Stepwise mutation of an antibody Fv against a Runella RelE/ParE family toxin

The starting design was an antibody Fv that the calculation could not seat with any confidence on its target, a type II toxin-antitoxin system RelE/ParE family toxin from Runella. All the structures here, and every gain, loss or lack of change, were computed rather than measured.

The target sequence was: MAFQIIYSPNSQEDIREILVYLLDKWGFEASHNFSEFLIDTVDMLVQQPYAGRKHELLSSVREFRVKPHYLVYYSVLEEQQIIHVLNIVDSRRKR

The starting Fv was: VH: EVKLEESGGGLVQPGGSMKLSCVASGFDLGKHFMNWVRQSPEKGLEWVAEIINLLGVVGTHYAESVKGRFTISRDDSKSSVYLQMNNLRPEDTGIYYCTRPTKSGLAYWGQGTLVTVSA VL: DIVLTQSPASLAVSLGQRATISCRASESLLRDDKNHLNWFQQKPGQPPKLLIYSASNLQSGVPARFSGSGSGTDFSLNIHPMEEDDIAMYFCQQTYSSTLTFGGGTKLEIK

Here is the predicted structure of the unmutated complex.
Amino acid sequence: MAFQIIYSPNSQEDIREILVYLLDKWGFEASHNFSEFLIDTVDMLVQQPYAGRKHELLSSVREFRVKPHYLVYYSVLEEQQIIHVLNIVDSRRKR
Amino acid sequence: EVKLEESGGGLVQPGGSMKLSCVASGFDLGKHFMNWVRQSPEKGLEWVAEIINLLGVVGTHYAESVKGRFTISRDDSKSSVYLQMNNLRPEDTGIYYCTRPTKSGLAYWGQGTLVTVSA
Amino acid sequence: DIVLTQSPASLAVSLGQRATISCRASESLLRDDKNHLNWFQQKPGQPPKLLIYSASNLQSGVPARFSGSGSGTDFSLNIHPMEEDDIAMYFCQQTYSSTLTFGGGTKLEIK
């Protein structure tokens, strides 16, 4: 009875932009490290859907940190058993 | 017990096409990047292509020497990665390895499949 | 692309002695106190095997007689003591850029 995760089109674009940025600026290993941190975060959220902090303004939205400085914005659809990933942002550059 | 098994190599004439396959087992292919690396006596080890697969987001990048001629792709339902090679040249001759990177680098390799491009 | 130049191209070492293989990069591989250089071993009929990552870290399952050193543009792989199982080709590889490149290789034999 584990939650399923779905990714919004925005979050998919965010992942592409982050990987392209990391590859271009920081090389092969940086993009691979981000990938592993993100997968670890998503796997943890499946086990603990409410681990993320509630968003300051959007009560249905939660946020959780991906090492070292990214945030995953997501919603928990309890009745459907779905975690809906909305965006992934660099906490230093975008909100 | 990560295993990678390449297939599809053989003899092909210059200008021809060939498709290589890599079947993965012992891990969830959907959570990993995959690469092709080739080896020839003349040029040694050369990285060829990478396919990014992160949570359903697919991206690709290629060595300059193969860009526009080679296409890396994946099929998660078959636990497989592919390399479509078009407009082949003698310089593309070599053993082609499928590899899976980790934080430590290219840690998992298949046994390779031989591609020979000769008139 | 970053060019990696290995030396020597071939090396013969007596059993029990020290083998040293050099790799020089065309530009620095150092970023944030990490050197993005790996070492591989390849025996005939086998794929390359990762030995050393980030210049000096030993990959799991690799014997302690292998060690890596160097920084920036100059790196070395050291094997001491030399054993028969170490007869192989050795390659350096950089992961600094998005385009991975390898050294030309060094053939290691028993003298």

Residues are numbered sequentially along each chain, not by an antibody convention. Each step was compared with the baseline, the best design up to that point.

The first step was heavy-chain L55I in CDR-H2, where the uncertain pose left Leu55 without assignable contacts. The mutation was predicted to be neutral and was not kept. Ile55 lay against target Tyr7, but rearranging a similar amount of hydrocarbon apparently offered no advantage.

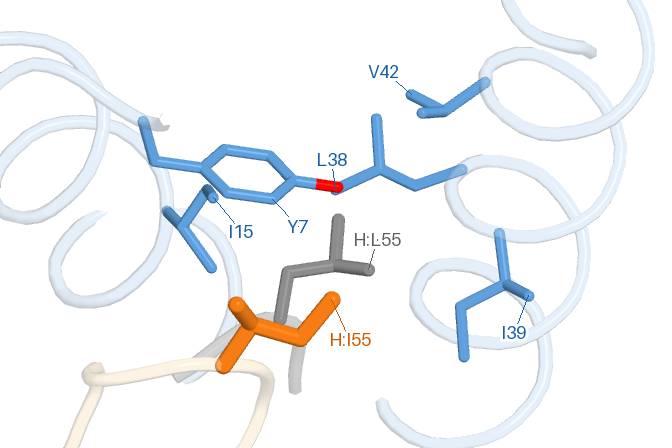
Heavy-chain L55I near target Tyr7, Ile15, Leu38, Ile39 and Val42, with the old side chain gray, the new one orange and target residues blue. Here and below, any dashes link polar atoms that lie close in one sampled model; a bond that most other predictions lack is treated as absent in the text.

Heavy-chain L54W enlarged the neighboring leucine, whose partners were equally uncertain. The design ranked worse and was dropped. It still had no reliable pose, so no particular contact can be blamed.

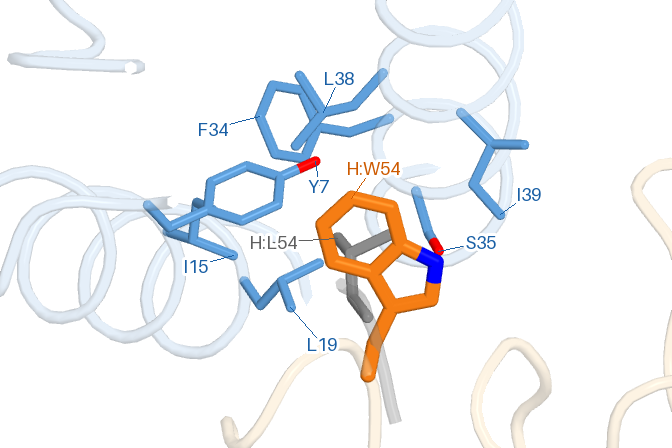
Heavy-chain L54W with target Tyr7, Ile15, Leu19, Phe34, Ser35, Leu38 and Ile39.

In CDR-H1, heavy-chain F33I replaced an aromatic ring, also without defined contacts, with a branched aliphatic side chain. Predicted affinity decreased, and Phe33 stayed. The complex remained too uncertain to show why.

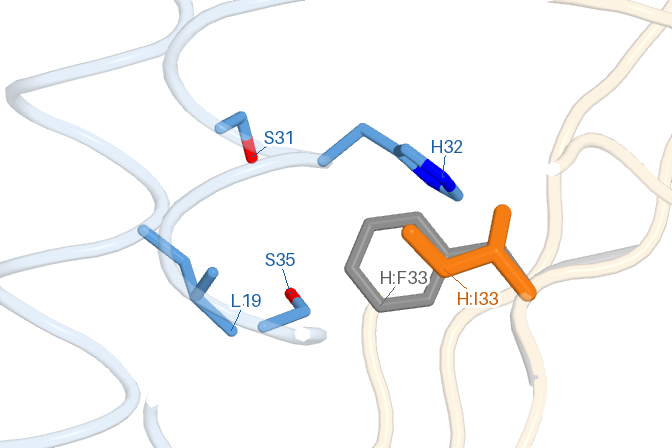
Heavy-chain F33I with target Leu19, Ser31, His32 and Ser35.

Heavy-chain I52Y put an aromatic ring into CDR-H2, where Ile52 had no established partner. This was strongly favored by the calculation and became the baseline. The Fv now took a defined pose, with Tyr52 packed against target Leu19. The broad ring probably covered that hydrophobic patch of helix better than isoleucine could, helping the surrounding loop to settle.

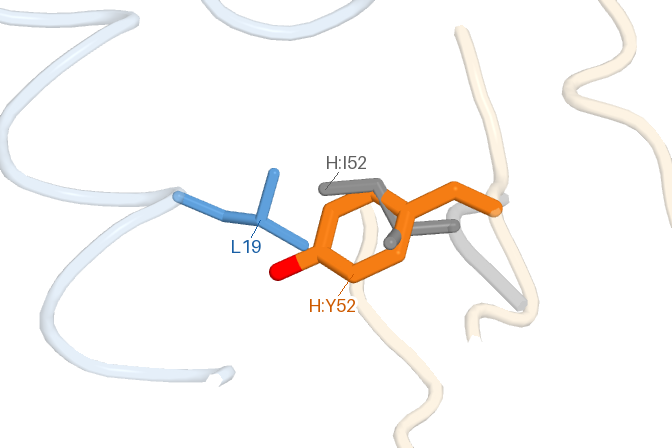
Heavy-chain I52Y with target Leu19.

In this pose, heavy-chain Val57 rested on target Gln12, Ile15 and Arg16, and V57T exchanged one of its methyl groups for a hydroxyl. The mutation was predicted to be deleterious and was discarded. Thr57 still contacted Ile15 and Arg16, and it hydrogen-bonded to the Gln12 backbone. That bond presumably did not repay the cost of placing a polar group in a partly nonpolar site.

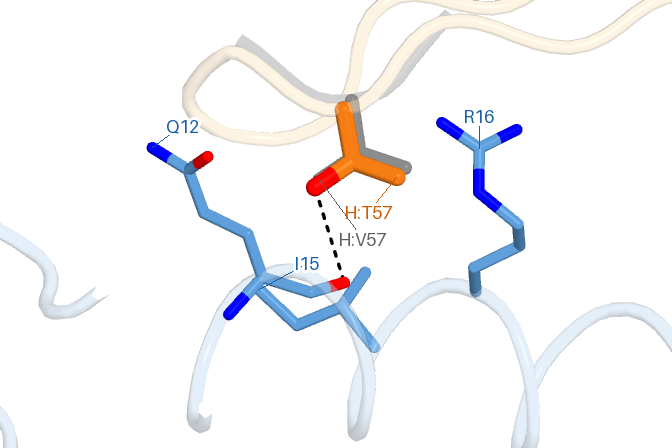
Heavy-chain V57T with target Gln12, Ile15 and Arg16.

Heavy-chain K103P altered a CDR-H3 lysine that only grazed target Asn33 and Glu36. Predicted affinity was essentially unchanged, so the lysine remained. Pro103 leaned on Glu36, and this modest contact may have been worth about as much as the loose ones it replaced.

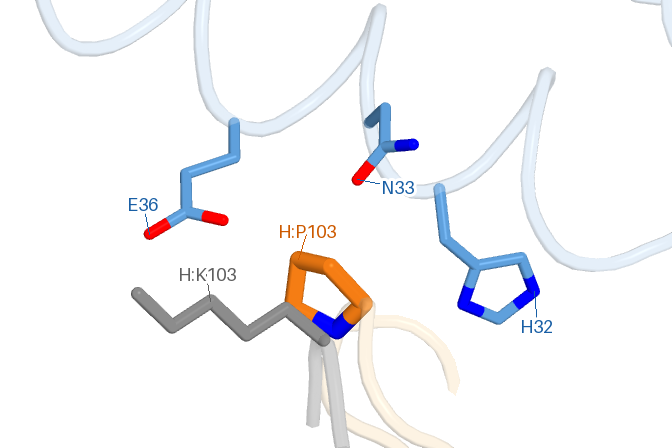
Heavy-chain K103P with target His32, Asn33 and Glu36.

In the same loop, heavy-chain P101N replaced a proline that packed against target Phe28 and His32. By the model, the mutant was far less likely to bind, and it was rejected. The defined pose disappeared altogether. Proline supplies both a nonpolar surface and a constrained backbone, and the flexible, polar asparagine probably sacrificed both.

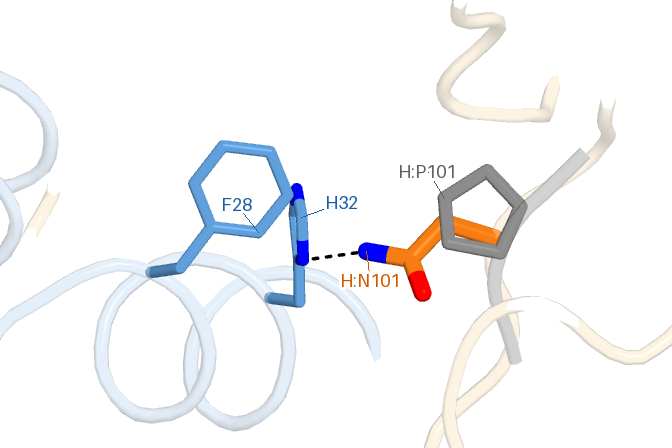
Heavy-chain P101N with target Phe28 and His32.

Heavy-chain L55A shortened a leucine that now touched target Tyr7, Ile15, Leu38 and Val42. It ranked better and joined I52Y in the baseline. Ala55 retained only the Tyr7 packing, but its backbone hydrogen-bonded to target Gln12, and heavy-chain Glu50 gained contact with target Phe28. A small side chain may have let the loop seat more comfortably, which would also fit the earlier indifference to swapping leucine for the equally bulky isoleucine.

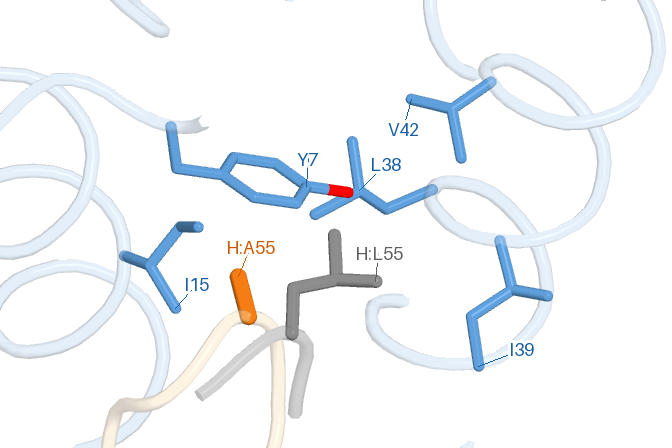
Heavy-chain L55A with target Tyr7, Ile15, Leu38, Ile39 and Val42.

Light-chain T95R changed a CDR-L3 threonine that both touched and hydrogen-bonded to target Glu29. The calculation disfavored it, and Thr95 was retained. Rather than pairing with the glutamate, Arg95 hydrogen-bonded to target His32, while heavy-chain Trp47 and His61 picked up contacts with Phe28. The arginine was probably too long to reproduce the close fit with Glu29, despite its complementary charge.

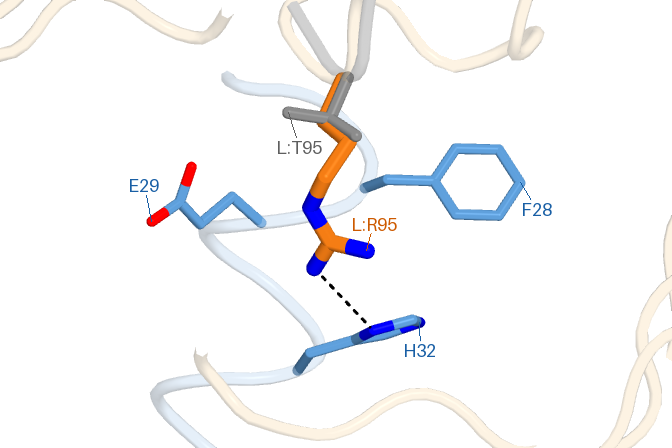
Light-chain T95R with target Phe28, Glu29 and His32.

Also in CDR-L3, light-chain L100P replaced a leucine that lay against target Phe28. This was predicted to be beneficial and was carried forward with the two heavy-chain mutations. Pro100 kept that contact, and the heavy-chain framework residues Trp47 and His61 closed in on Phe28 too. Heavy-chain Phe33 reached target Ser31, although light-chain His36 lost touch with Glu29. The compact, rigid proline plausibly let Phe28 sit more snugly between the two chains.

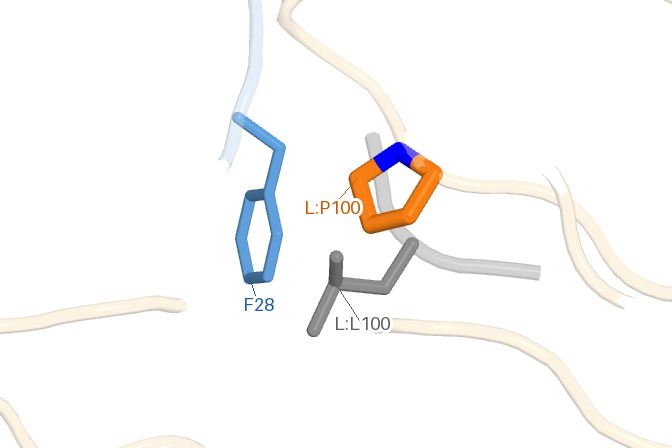
Light-chain L100P with target Phe28.

Heavy-chain E50I removed the charge from a CDR-H2 glutamate that packed on target Phe28 and hydrogen-bonded to His32. Predicted affinity fell, leaving the baseline as it was. Ile50 still touched Phe28 but could not make the hydrogen bond. Heavy-chain His61 also left Phe28, and light-chain Arg31 and Asp32 left target Trp26. New contacts elsewhere, including a salt bridge from heavy-chain Lys103 to target Asp40, did not compensate. The bond to His32 may therefore have helped keep the whole interface in register.

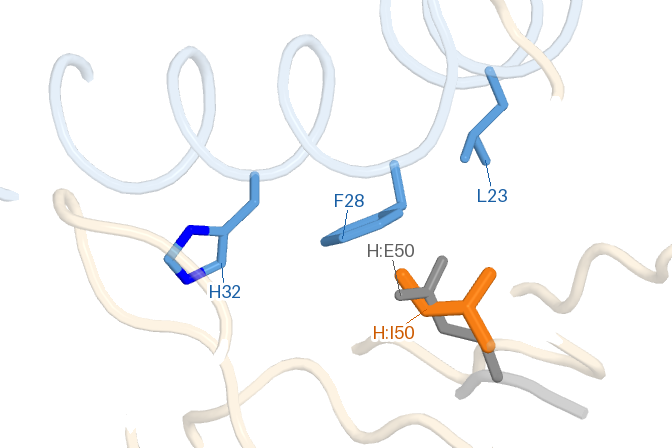
Heavy-chain E50I with target Leu23, Phe28 and His32.

Heavy-chain T102Y enlarged a CDR-H3 threonine that just brushed target His32. The design ranked about the same and was not adopted. Tyr102 made only a glancing contact with target Glu36, while heavy-chain Glu50 added packing against His32. The ring seemingly found little surface to cover.

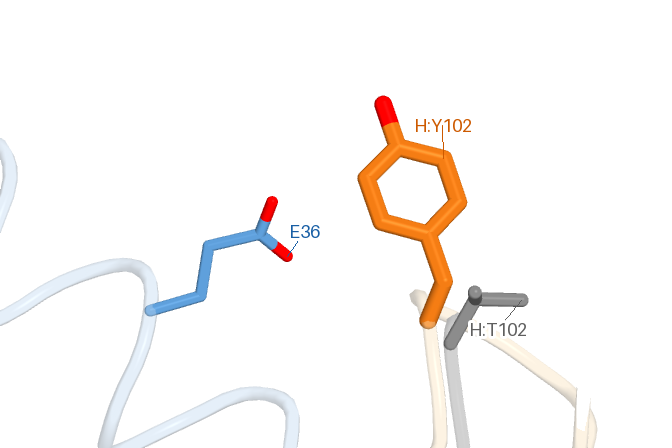
Heavy-chain T102Y with target Glu36.

Heavy-chain F33I was then tried on the current baseline, where Phe33 lay across target Ser31, His32 and Ser35. It was predicted to be strongly deleterious and was set aside. Ile33 reached only His32, and heavy-chain His61 and Leu106 both came away from Phe28. The flat ring probably spanned this helical surface as isoleucine could not, consistent with the same mutation's poorer ranking in the starting design.

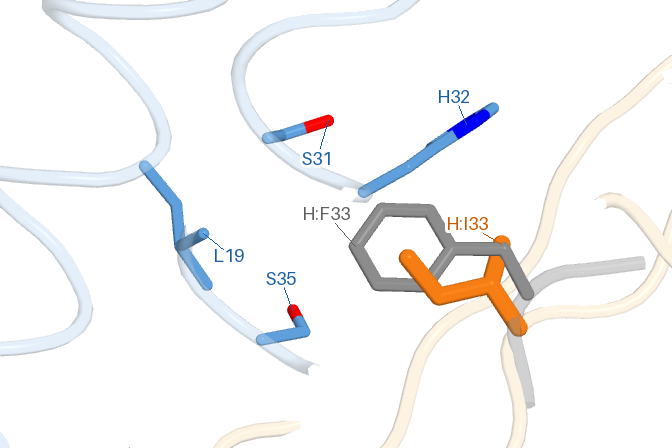
Heavy-chain F33I with target Leu19, Ser31, His32 and Ser35.

In CDR-L1, light-chain R31K replaced an arginine that rested on target Trp26 and hydrogen-bonded to its backbone. The predicted effect was neutral, and Arg31 stayed. Lys31 also rested on Trp26 but bonded to the target Lys25 backbone instead. Further contacts appeared, among them a hydrogen bond from light-chain Asn38 to target Glu29, without a net gain. Either long, basic side chain seemed able to do this job.

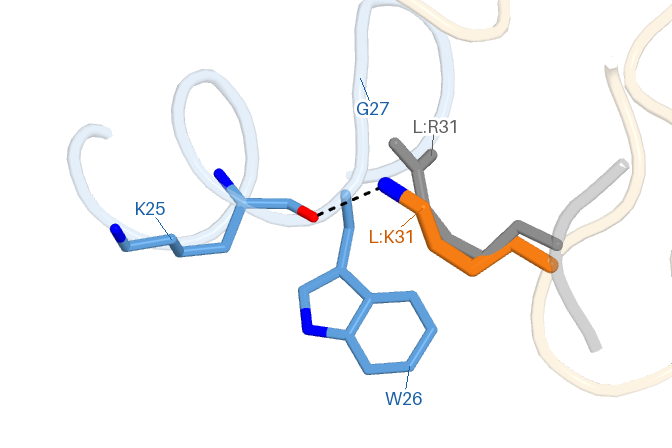
Light-chain R31K with target Lys25, Trp26 and Gly27.

Light-chain S98R lengthened a CDR-L3 serine that touched target Leu23. By the model, binding became neither more nor less likely, and the serine was kept. Arg98 preserved the Leu23 contact and added a salt bridge to target Asp24, while heavy-chain Glu50 packed against His32. The ion pair may have earned only enough to offset desolvating the charges and ordering a flexible side chain.

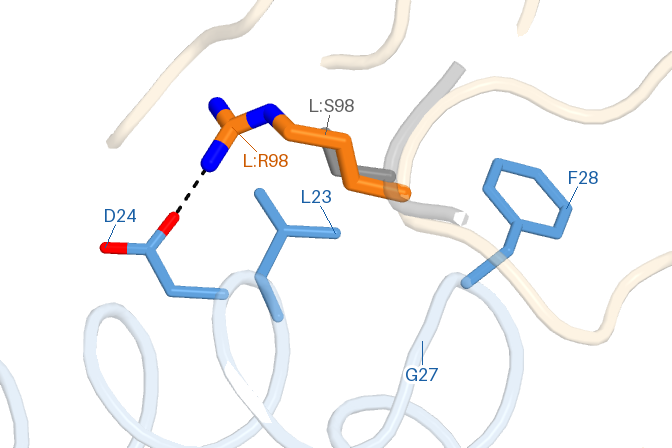
Light-chain S98R with target Leu23, Asp24, Gly27 and Phe28.

The best design overall carried heavy-chain I52Y and L55A with light-chain L100P. It ranked far better than the start and had a confidently predicted interface.

Its sequence was: VH: EVKLEESGGGLVQPGGSMKLSCVASGFDLGKHFMNWVRQSPEKGLEWVAEIYNLAGVVGTHYAESVKGRFTISRDDSKSSVYLQMNNLRPEDTGIYYCTRPTKSGLAYWGQGTLVTVSA VL: DIVLTQSPASLAVSLGQRATISCRASESLLRDDKNHLNWFQQKPGQPPKLLIYSASNLQSGVPARFSGSGSGTDFSLNIHPMEEDDIAMYFCQQTYSSTPTFGGGTKLEIK

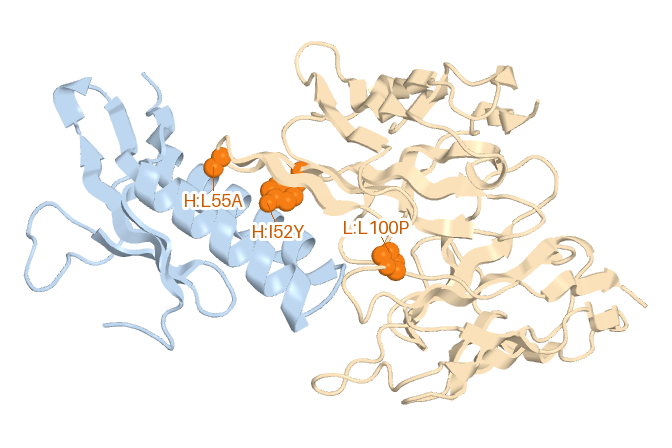
The final complex, with the target pale blue, the Fv pale orange and the side chains that differ from the start as orange spheres.

For this target, the predictions favor a binder that covers two helices and encloses Phe28 in the loop between them. Around Phe28, they favor a compact proline at light-chain 100, alongside heavy-chain Trp47, His61 and Leu106, with light-chain Thr95 and Ser97 making backbone hydrogen bonds. Target His32 is best met by heavy-chain Phe33, Pro101 and the hydrogen-bonding Glu50, and target Glu29 by the short, polar light-chain Thr95. On the hydrophobic helical face, the preferred heavy-chain side chains are an aromatic at 52 against Leu19, a small residue at 55 by Tyr7 and a nonpolar one at 57 by Ile15. Heavy-chain Leu54 fits among target Ile15, Leu19, Phe34, Leu38 and Ile39.

In the heavy chain, the calculations argue against losing the ring at 33 or the proline at 101, making 50 nonpolar or 57 polar, and placing tryptophan at 54, though that was tried only without a defined pose. They also disfavor arginine at light-chain 95. Heavy-chain 102 and 103 and light-chain 31 and 98 tolerated the substitutions tried, but an added hydrogen bond or salt bridge was no guarantee of higher predicted affinity.